# Side-chain replacements in a minibinder against a bacterial DUF433 protein

The target, a bacterial DUF433 domain-containing protein: MTRTAADLTPREVAELAGVPKRAIEKAIEEKVLLVHTGKIPALRSGKAVGTRRFLGVESVAYATLVRRLTGDVTLTIAGKRKLIKALKSHELSRLKTAHVEIAPSVTADIGELAGEALERTDRYLRARETWIDSVSGIKGGLPVIRGTRLTVHSIEARLEHGDSMDDIAAENPDLPREALEAALLFARSHPLSGRPQSVSRRPAA

The starting minibinder, 81 residues long: MSEEEIMEILGLKEEEDFNIFVKLFLEIKKEYPKLDDYEINMKMRKKYEDDPYSEGFRYIYDNVEYDDVIDALEEIEKLFD

Backbone model:
Amino acid sequence: MTRTAADLTPREVAELAGVPKRAIEKAIEEKVLLVHTGKIPALRSGKAVGTRRFLGVESVAYATLVRRLTGDVTLTIAGKRKLIKALKSHELSRLKTAHVEIAPSVTADIGELAGEALERTDRYLRARETWIDSVSGIKGGLPVIRGTRLTVHSIEARLEHGDSMDDIAAENPDLPREALEAALLFARSHPLSGRPQSVSRRPAA
Amino acid sequence: MSEEEIMEILGLKEEEDFNIFVKLFLEIKKEYPKLDDYEINMKMRKKYEDDPYSEGFRYIYDNVEYDDVIDALEEIEKLFD
């Protein structure tokens, strides 16, 4: 298993599965999704070594299935753990055509329920590896599209200010659309700001 | 890690807010001594989400990165071992 190439942050899983990041965090806390950890050399504080938490591609399939089954089928925590174990038993290429038992004599068609999310994940992982880079000496090491000085967050910012992806693509004809889309997903899943404002309001009694 | 560094990670500017956060962590840890920091965080977050009085700490959970929140809890545990 190629662990680092397929590693996704909880935010990346959430973006790819179309769920709130809290849904992924809660699944981690309930011991349904099991993270593996890595260290990073610097945190936002500048002194402490931080811990990064990662999930596999099967987490996207899991989150998508749960989202799509909501309202029709409810799994217990034990059922959710069984589901993620079954998903882990398949290679990514086979997962898109797999059928997974969710209850006695009841199977879920993974391709039907999560195939689009898995295709997005596969495209994203390839594009992230190909196009997203952090190089000392370029924009202070911020993530950029490889071969450019375009930070991934600059792509996000332009869309927030009303530019279209078509506008950005026209200005960068040497970049494939997948590079721009991966930059956007990466930016959304790796926000720059890390400091919340202190909240001073307290309700009156 | 120092209290000041943990407050920085959590984006807290007031010691009162930090003390409330630590107090809740320690109360849950005392009541459920076998839970790990992920499980304690789930209980802390539920408490803040369900209690209008504690909406201020919902800001932490809406704005601070998950890795930083869990790292902060691990460091608080070390300080109050």

The site is highly charged. Binder helices 3 and 5 meet the target's acidic Glu25, Glu29 and Glu30, its basic Arg22 and Lys31, and a strand bearing Thr51, Arg52 and Arg53. Binder helix 4 reaches a loop near the target's C-terminus.

All structures and binding effects here are computed, not measured. Each step makes replacements in the parent, the best binder so far.

## Step 1

The binder takes phenylalanine in place of Leu10, which grazes target Pro196, and isoleucine in place of Tyr59, which lies against target Gln197 and Val199 and hydrogen-bonds to the Gln197 backbone. The modelled interface deteriorates sharply. No reliable binding arrangement emerges, possibly because isoleucine lacks tyrosine's reach and hydroxyl.

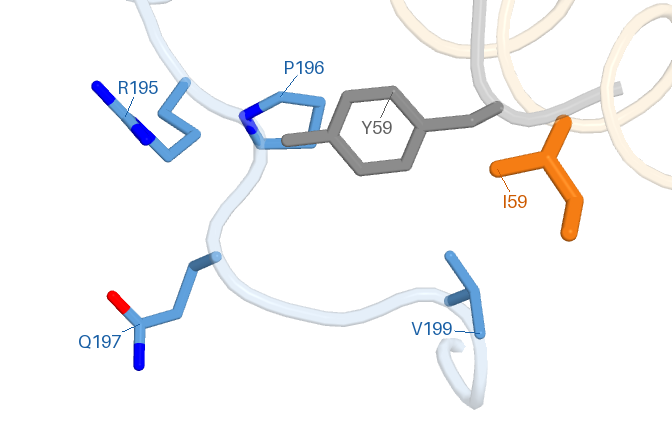
Isoleucine (orange) in place of Tyr59 (gray), with target Gln197 and Val199 (blue). These views use one predicted model apiece and draw its polar contacts as dashes; the text follows the consensus of the predictions, so the two can differ.

## Step 2

Aspartates go in place of Tyr59, Glu65 and Tyr66. Tyr59 meets the target's C-terminal loop, Glu65 pairs with target Arg11, and Tyr66 rests on target Glu25 and Glu29, hydrogen-bonding to the latter. Predicted affinity is much lower, and no dependable complex forms. A carboxylate at 66 probably repels those glutamates.

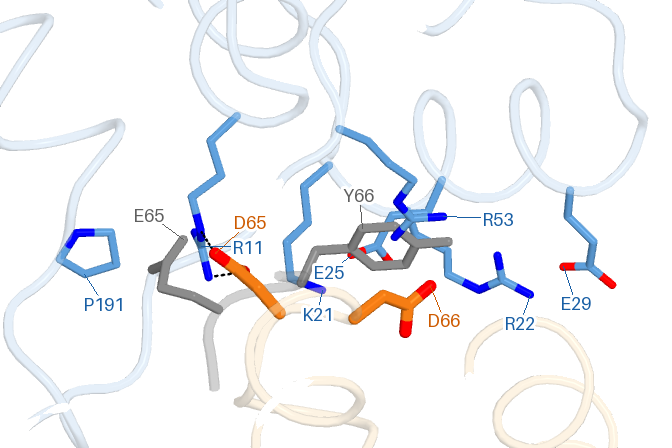
Aspartates in place of Glu65 and Tyr66, with target Arg11, Glu25 and Glu29.

## Step 3

This step puts asparagine in place of Glu8, aspartate in place of Glu49 and glutamate in place of Asp67. Only Asp67 has steady contacts, forming salt bridges with target Arg52 and Arg53 and hydrogen bonds with Arg53. The modelled interface deteriorates severely, leaving the binder's position uncertain. Charge at 67 is conserved, so length may matter there.

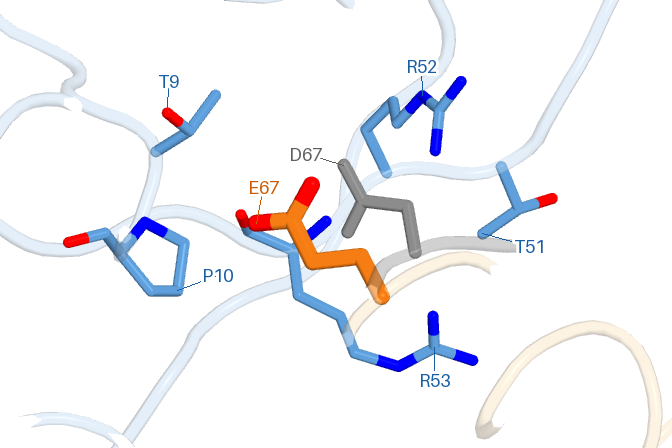
Glutamate in place of Asp67, with target Arg52 and Arg53.

## Step 4

Phenylalanine stands in place of Tyr38, and aspartate in place of the loop-contacting Tyr59. Tyr38 nestles against target Ile28, Glu29 and Arg53, hydrogen-bonding to the arginine. The result is far lower predicted affinity, without a settled complex. Either tyrosine's lost hydrogen bond could contribute.

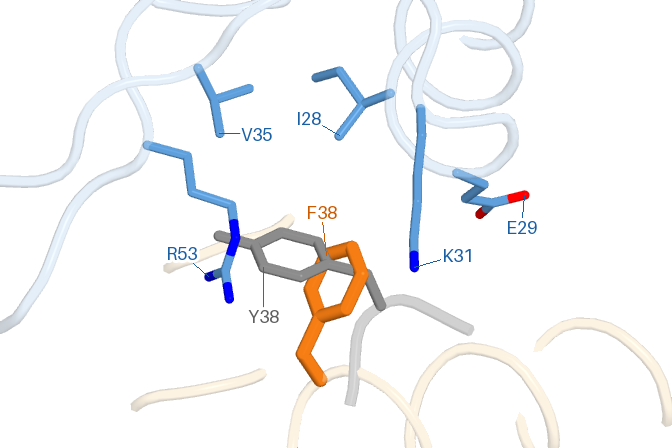
Phenylalanine in place of Tyr38, with target Ile28, Glu29 and Arg53.

## Step 5

Phenylalanine in place of Tyr38 now accompanies leucine in place of Met42, which touches target Glu29 and Glu30. The modelled interface deteriorates greatly, and the binder cannot be placed reliably. Suspicion falls on the missing Tyr38 hydroxyl, shared with step 4, although neither step isolates it.

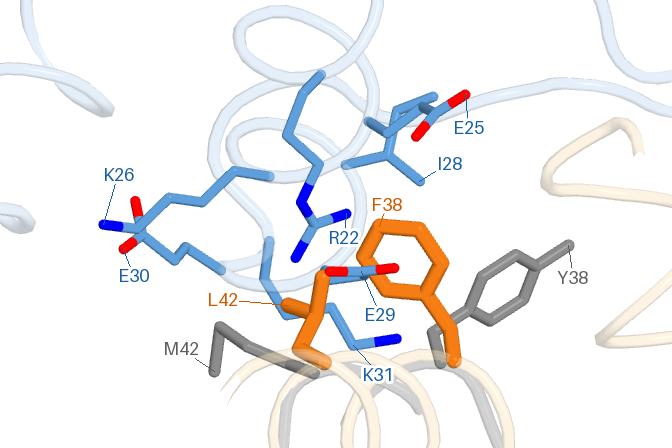
Phenylalanine in place of Tyr38 and leucine in place of Met42, overlaid on the bound parent, with target Ile28, Glu29 and Glu30.

## Step 6

The replacements are histidine in place of Arg45, which crowds target Arg22; aspartate in place of Lys46, which has no steady contact; and phenylalanine in place of Tyr66, a hydrogen-bond partner of target Glu29. Predicted affinity is higher, and this design becomes the parent.

His45 still touches Arg22. Phe66 gives up the hydrogen bond but adds contact with target Ile28, while binder Met42 gains target Lys26 and binder Tyr38 leaves Glu29. A mostly neutral histidine plausibly relieves the repulsion between arginines.

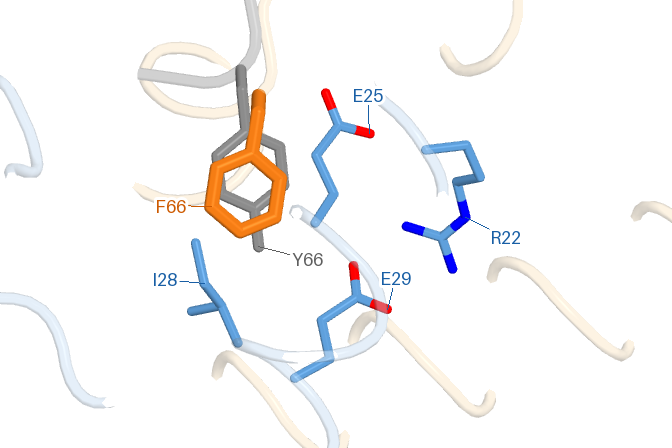
Phenylalanine in place of Tyr66, with target Glu25, Ile28 and Glu29.

## Step 7

Binder helix 1 receives asparagine in place of Ile9 and alanine in place of Leu10, neither in steady contact with the target. The modelled interface deteriorates steeply, with no trustworthy docking. Contacts do not explain this; these hydrophobic side chains may support the binder's fold.

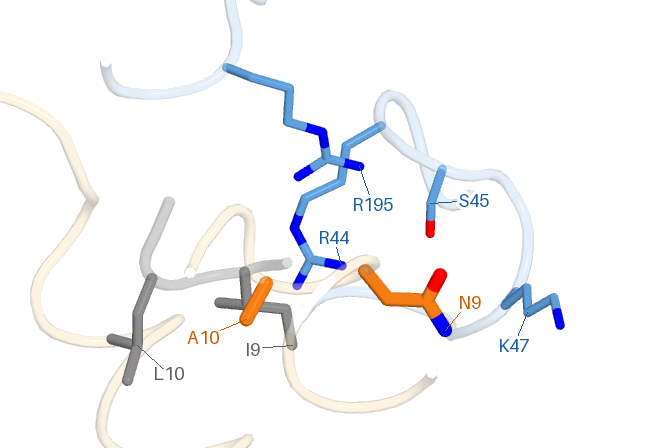
Asparagine in place of Ile9 and alanine in place of Leu10, overlaid on the bound parent, with target Ser45 and Arg195.

## Step 8

Isoleucines go in place of Leu10 and Glu55, both without steady contacts, and tyrosine in place of Asp67, which engages target Arg52 and Arg53. Predicted affinity is far lower. Tyr67 leans on target Pro10 and Arg53, Ile55 brushes target Val199 and Ser200, and the binder shifts. Losing the salt bridge from 67 to Arg53 is a likely cost.

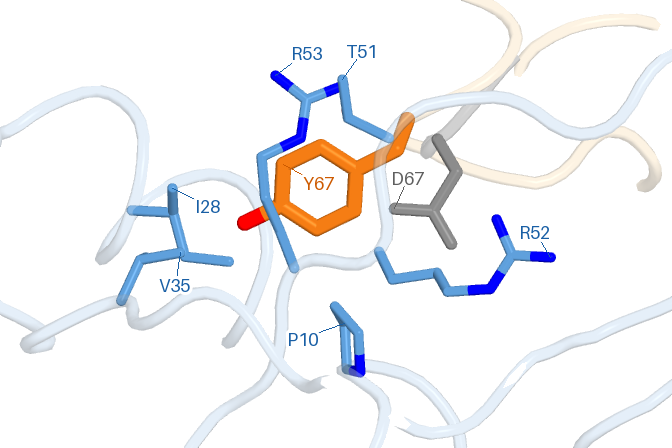
Tyrosine in place of Asp67, with target Pro10, Arg52 and Arg53.

## Step 9

The binder takes leucine in place of Phe57, which lacks steady contacts, and asparagine in place of Asp71, which bonds to the target's Thr51 backbone and pairs with its Arg53. The modelled interface improves, and both replacements are kept.

Asn71 retains the backbone bond, settles against Thr51 and hydrogen-bonds to Arg53; binder Tyr38 regains target Glu29. A neutral amide may suffice because binder Asp67 and Glu74 already counter the arginine's charge.

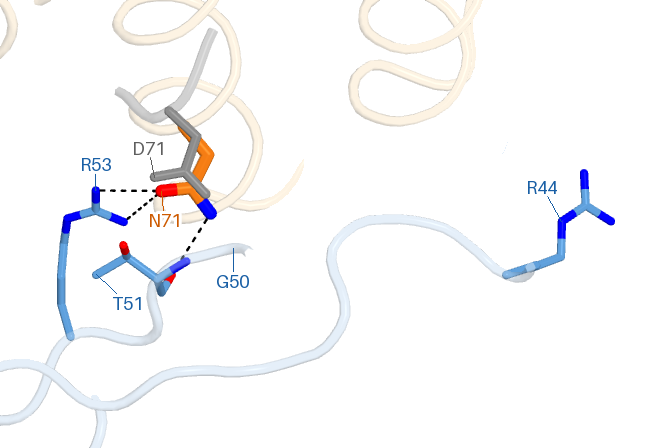
Asparagine in place of Asp71, with target Thr51 and Arg53.

## Step 10

Histidine goes in place of Arg58, which has no steady contact, and tyrosine in place of Phe66, which touches target Glu25, Ile28 and Glu29. Higher predicted affinity makes this the new parent. The binder shifts and Tyr66 again hydrogen-bonds to Glu29, while His58 finds no lasting partner. The restored hydroxyl may be responsible, which would suggest that step 6 gains despite its phenylalanine.

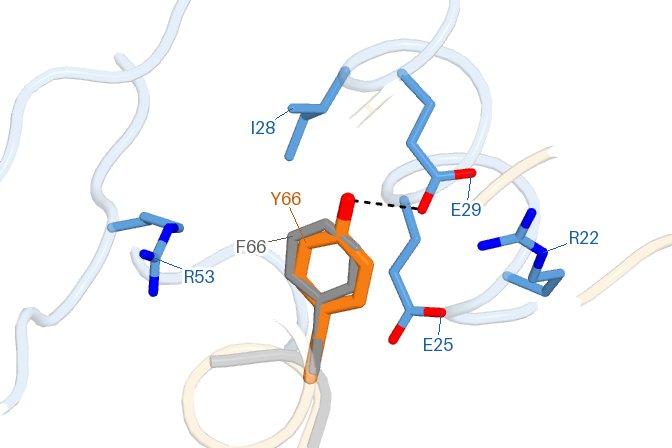
Tyrosine in place of Phe66, with target Glu25 and Glu29.

## Step 11

This step puts alanine in place of Glu8, tyrosine in place of Asn63 and lysine in place of Glu75. Glu8 touches target Leu43 and bonds through its backbone to target Arg195; Asn63 grazes target Gly194 and Arg195; Glu75 has no steady partner. The modelled interface deteriorates. Tyr63 meets target Pro196, but the binder moves and position 8 disengages, perhaps outweighing that gain.

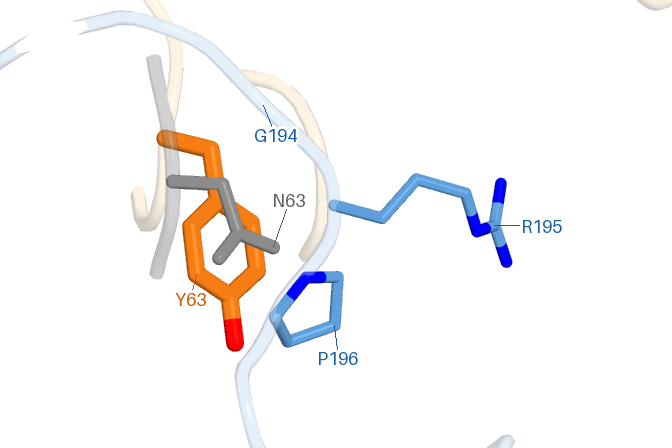
Tyrosine in place of Asn63, with target Gly194, Arg195 and Pro196.

## Step 12

Glutamine stands in place of Asp62, which lacks steady contacts, and alanine in place of Tyr66, which covers target Glu25 and Glu29. Predicted affinity is drastically lower, with no credible complex. Removing both ring and hydroxyl probably leaves a gap against the target helix.

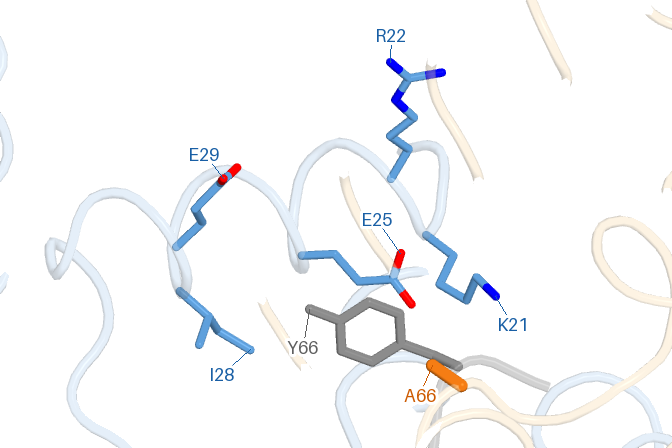
Alanine in place of Tyr66, with target Glu25 and Glu29.

## Step 13

The binder receives aspartate in place of Glu16, which pairs with target Arg202, and glutamate in place of Val64, which has no steady contact. The modelled interface deteriorates sharply and loses its defined geometry. The shorter acid may miss Arg202, or a charge at 64 may disturb the binder's loop.

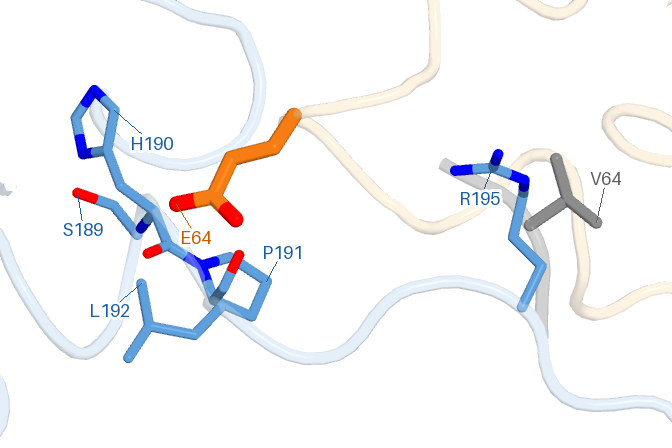
Glutamate in place of Val64, overlaid on the bound parent, with target Pro191 and Arg195.

## Step 14

Aspartate goes in place of the unengaged His58, and tyrosine in place of Asn71, which touches target Gly50 and hydrogen-bonds to target Thr51 and Arg53. Much lower predicted affinity follows. Tyr71 only skims Gly50, Asp58 brushes target Arg201 and Arg202, and the shifted binder loses its Asp67 backbone bond to Arg53. The ring seems too bulky for this polar network.

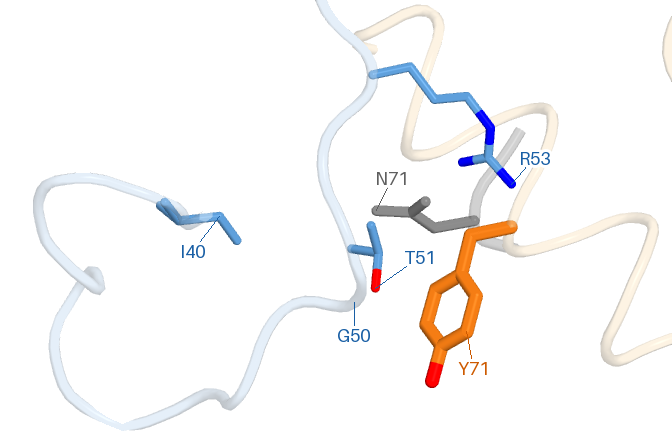
Tyrosine in place of Asn71, with target Gly50, Thr51 and Arg53.

## Step 15

The replacements are asparagine in place of Glu8, the partner of target Leu43 and Arg195, and arginine in place of the unengaged Leu10. Predicted affinity is lower. The binder shifts, Arg10 grazes target Ser45, and binder Asp67 gains a salt bridge with target Arg52. As in step 11, position 8 loses its contacts, a possible common cause.

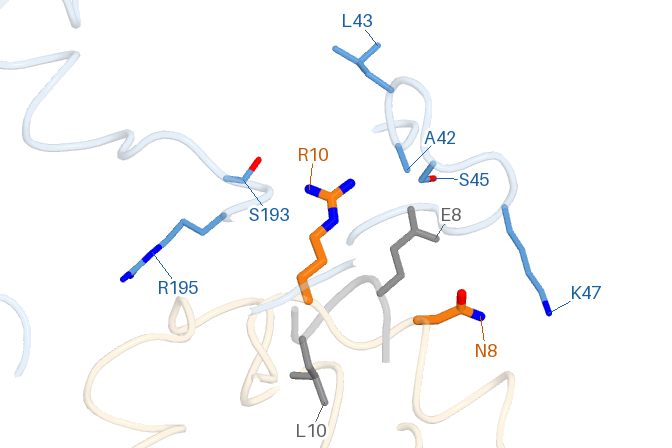
Asparagine in place of Glu8 and arginine in place of Leu10, with target Leu43, Ser45 and Arg195.

## Step 16

Tyrosine in place of Asp67 and phenylalanine in place of Ile70 alter residues that both touch target Arg53. The modelled interface deteriorates severely, and no convincing arrangement remains. The rings probably crowd the arginine while depriving it of an acidic partner.

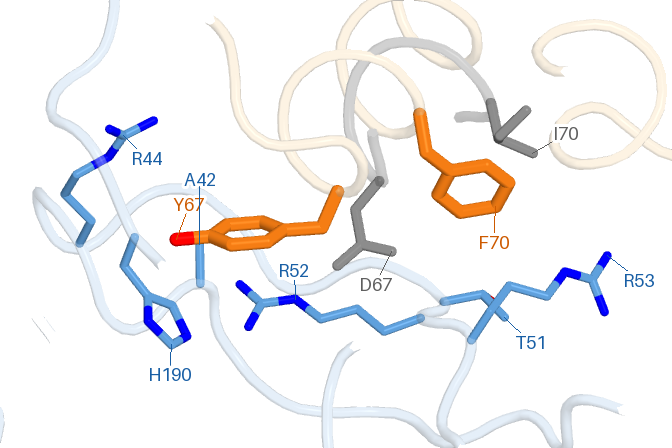
Tyrosine in place of Asp67 and phenylalanine in place of Ile70, with target Arg52 and Arg53.

## Step 17

Lysine goes in place of Glu14, which lacks steady contacts, and aspartate in place of Asn63, which skims target Gly194 and Arg195. Predicted affinity is lower. The binder shifts, Asp63 pairs with target Arg202, and binder Asp67 with target Arg52. These added salt bridges leave the decline unexplained.

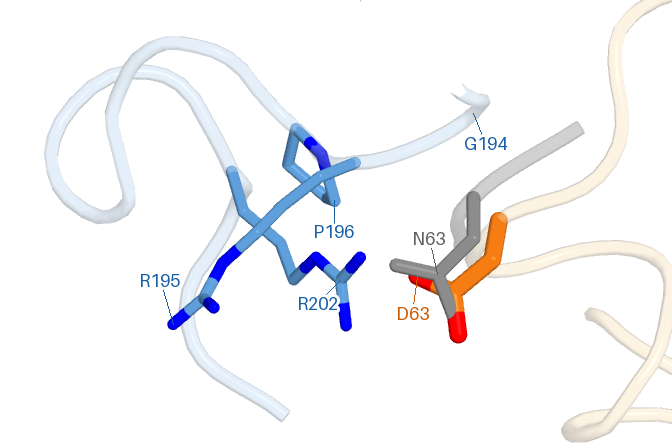
Aspartate in place of Asn63, with target Arg195 and Arg202.

## What the target wants

The best design comes from step 10: MSEEEIMEILGLKEEEDFNIFVKLFLEIKKEYPKLDDYEINMKMHDKYEDDPYSEGLHYIYDNVEYDDVINALEEIEKLFD

It carries the replacements His45, Asp46, Leu57, His58 and Asn71. Its interface is modelled with confidence, and its predicted affinity is far higher than the starting design's.

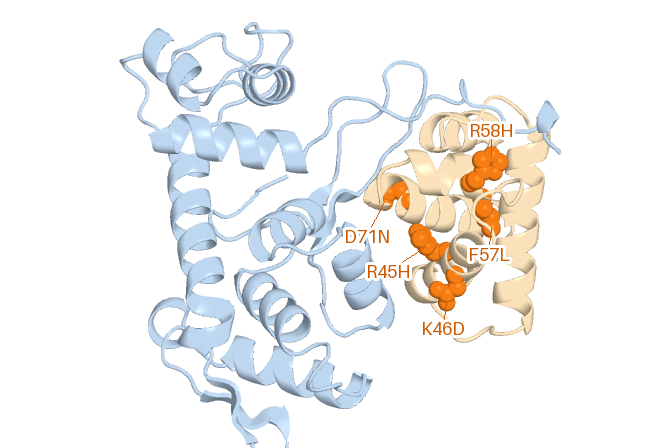
The final complex, target pale blue and binder pale orange, with side chains that differ from the start as orange spheres.

Because replacements always come in groups, individual preferences are inferences. Around target Arg53, the predictions favor a short acid at binder position 67, tyrosine at 38 and a small amide at 71, alongside Ile70 and Glu74. Against target Glu29, they favor tyrosine at 66, offering both packing and a hydrogen bond, with binder Asn41 and Met42 nearby. Opposite target Arg22, they lean toward histidine over arginine at 45. Toward the target's loops, they favor retaining binder Glu8, Glu16 and Tyr59.

The predictions disfavor large rings at binder positions 67, 70 and 71, small or acidic residues at 66, and polar replacements for Ile9, Leu10 or Val64. Even on this charged surface, they appear to reward well-fitted hydrogen bonds and packing more than extra salt bridges.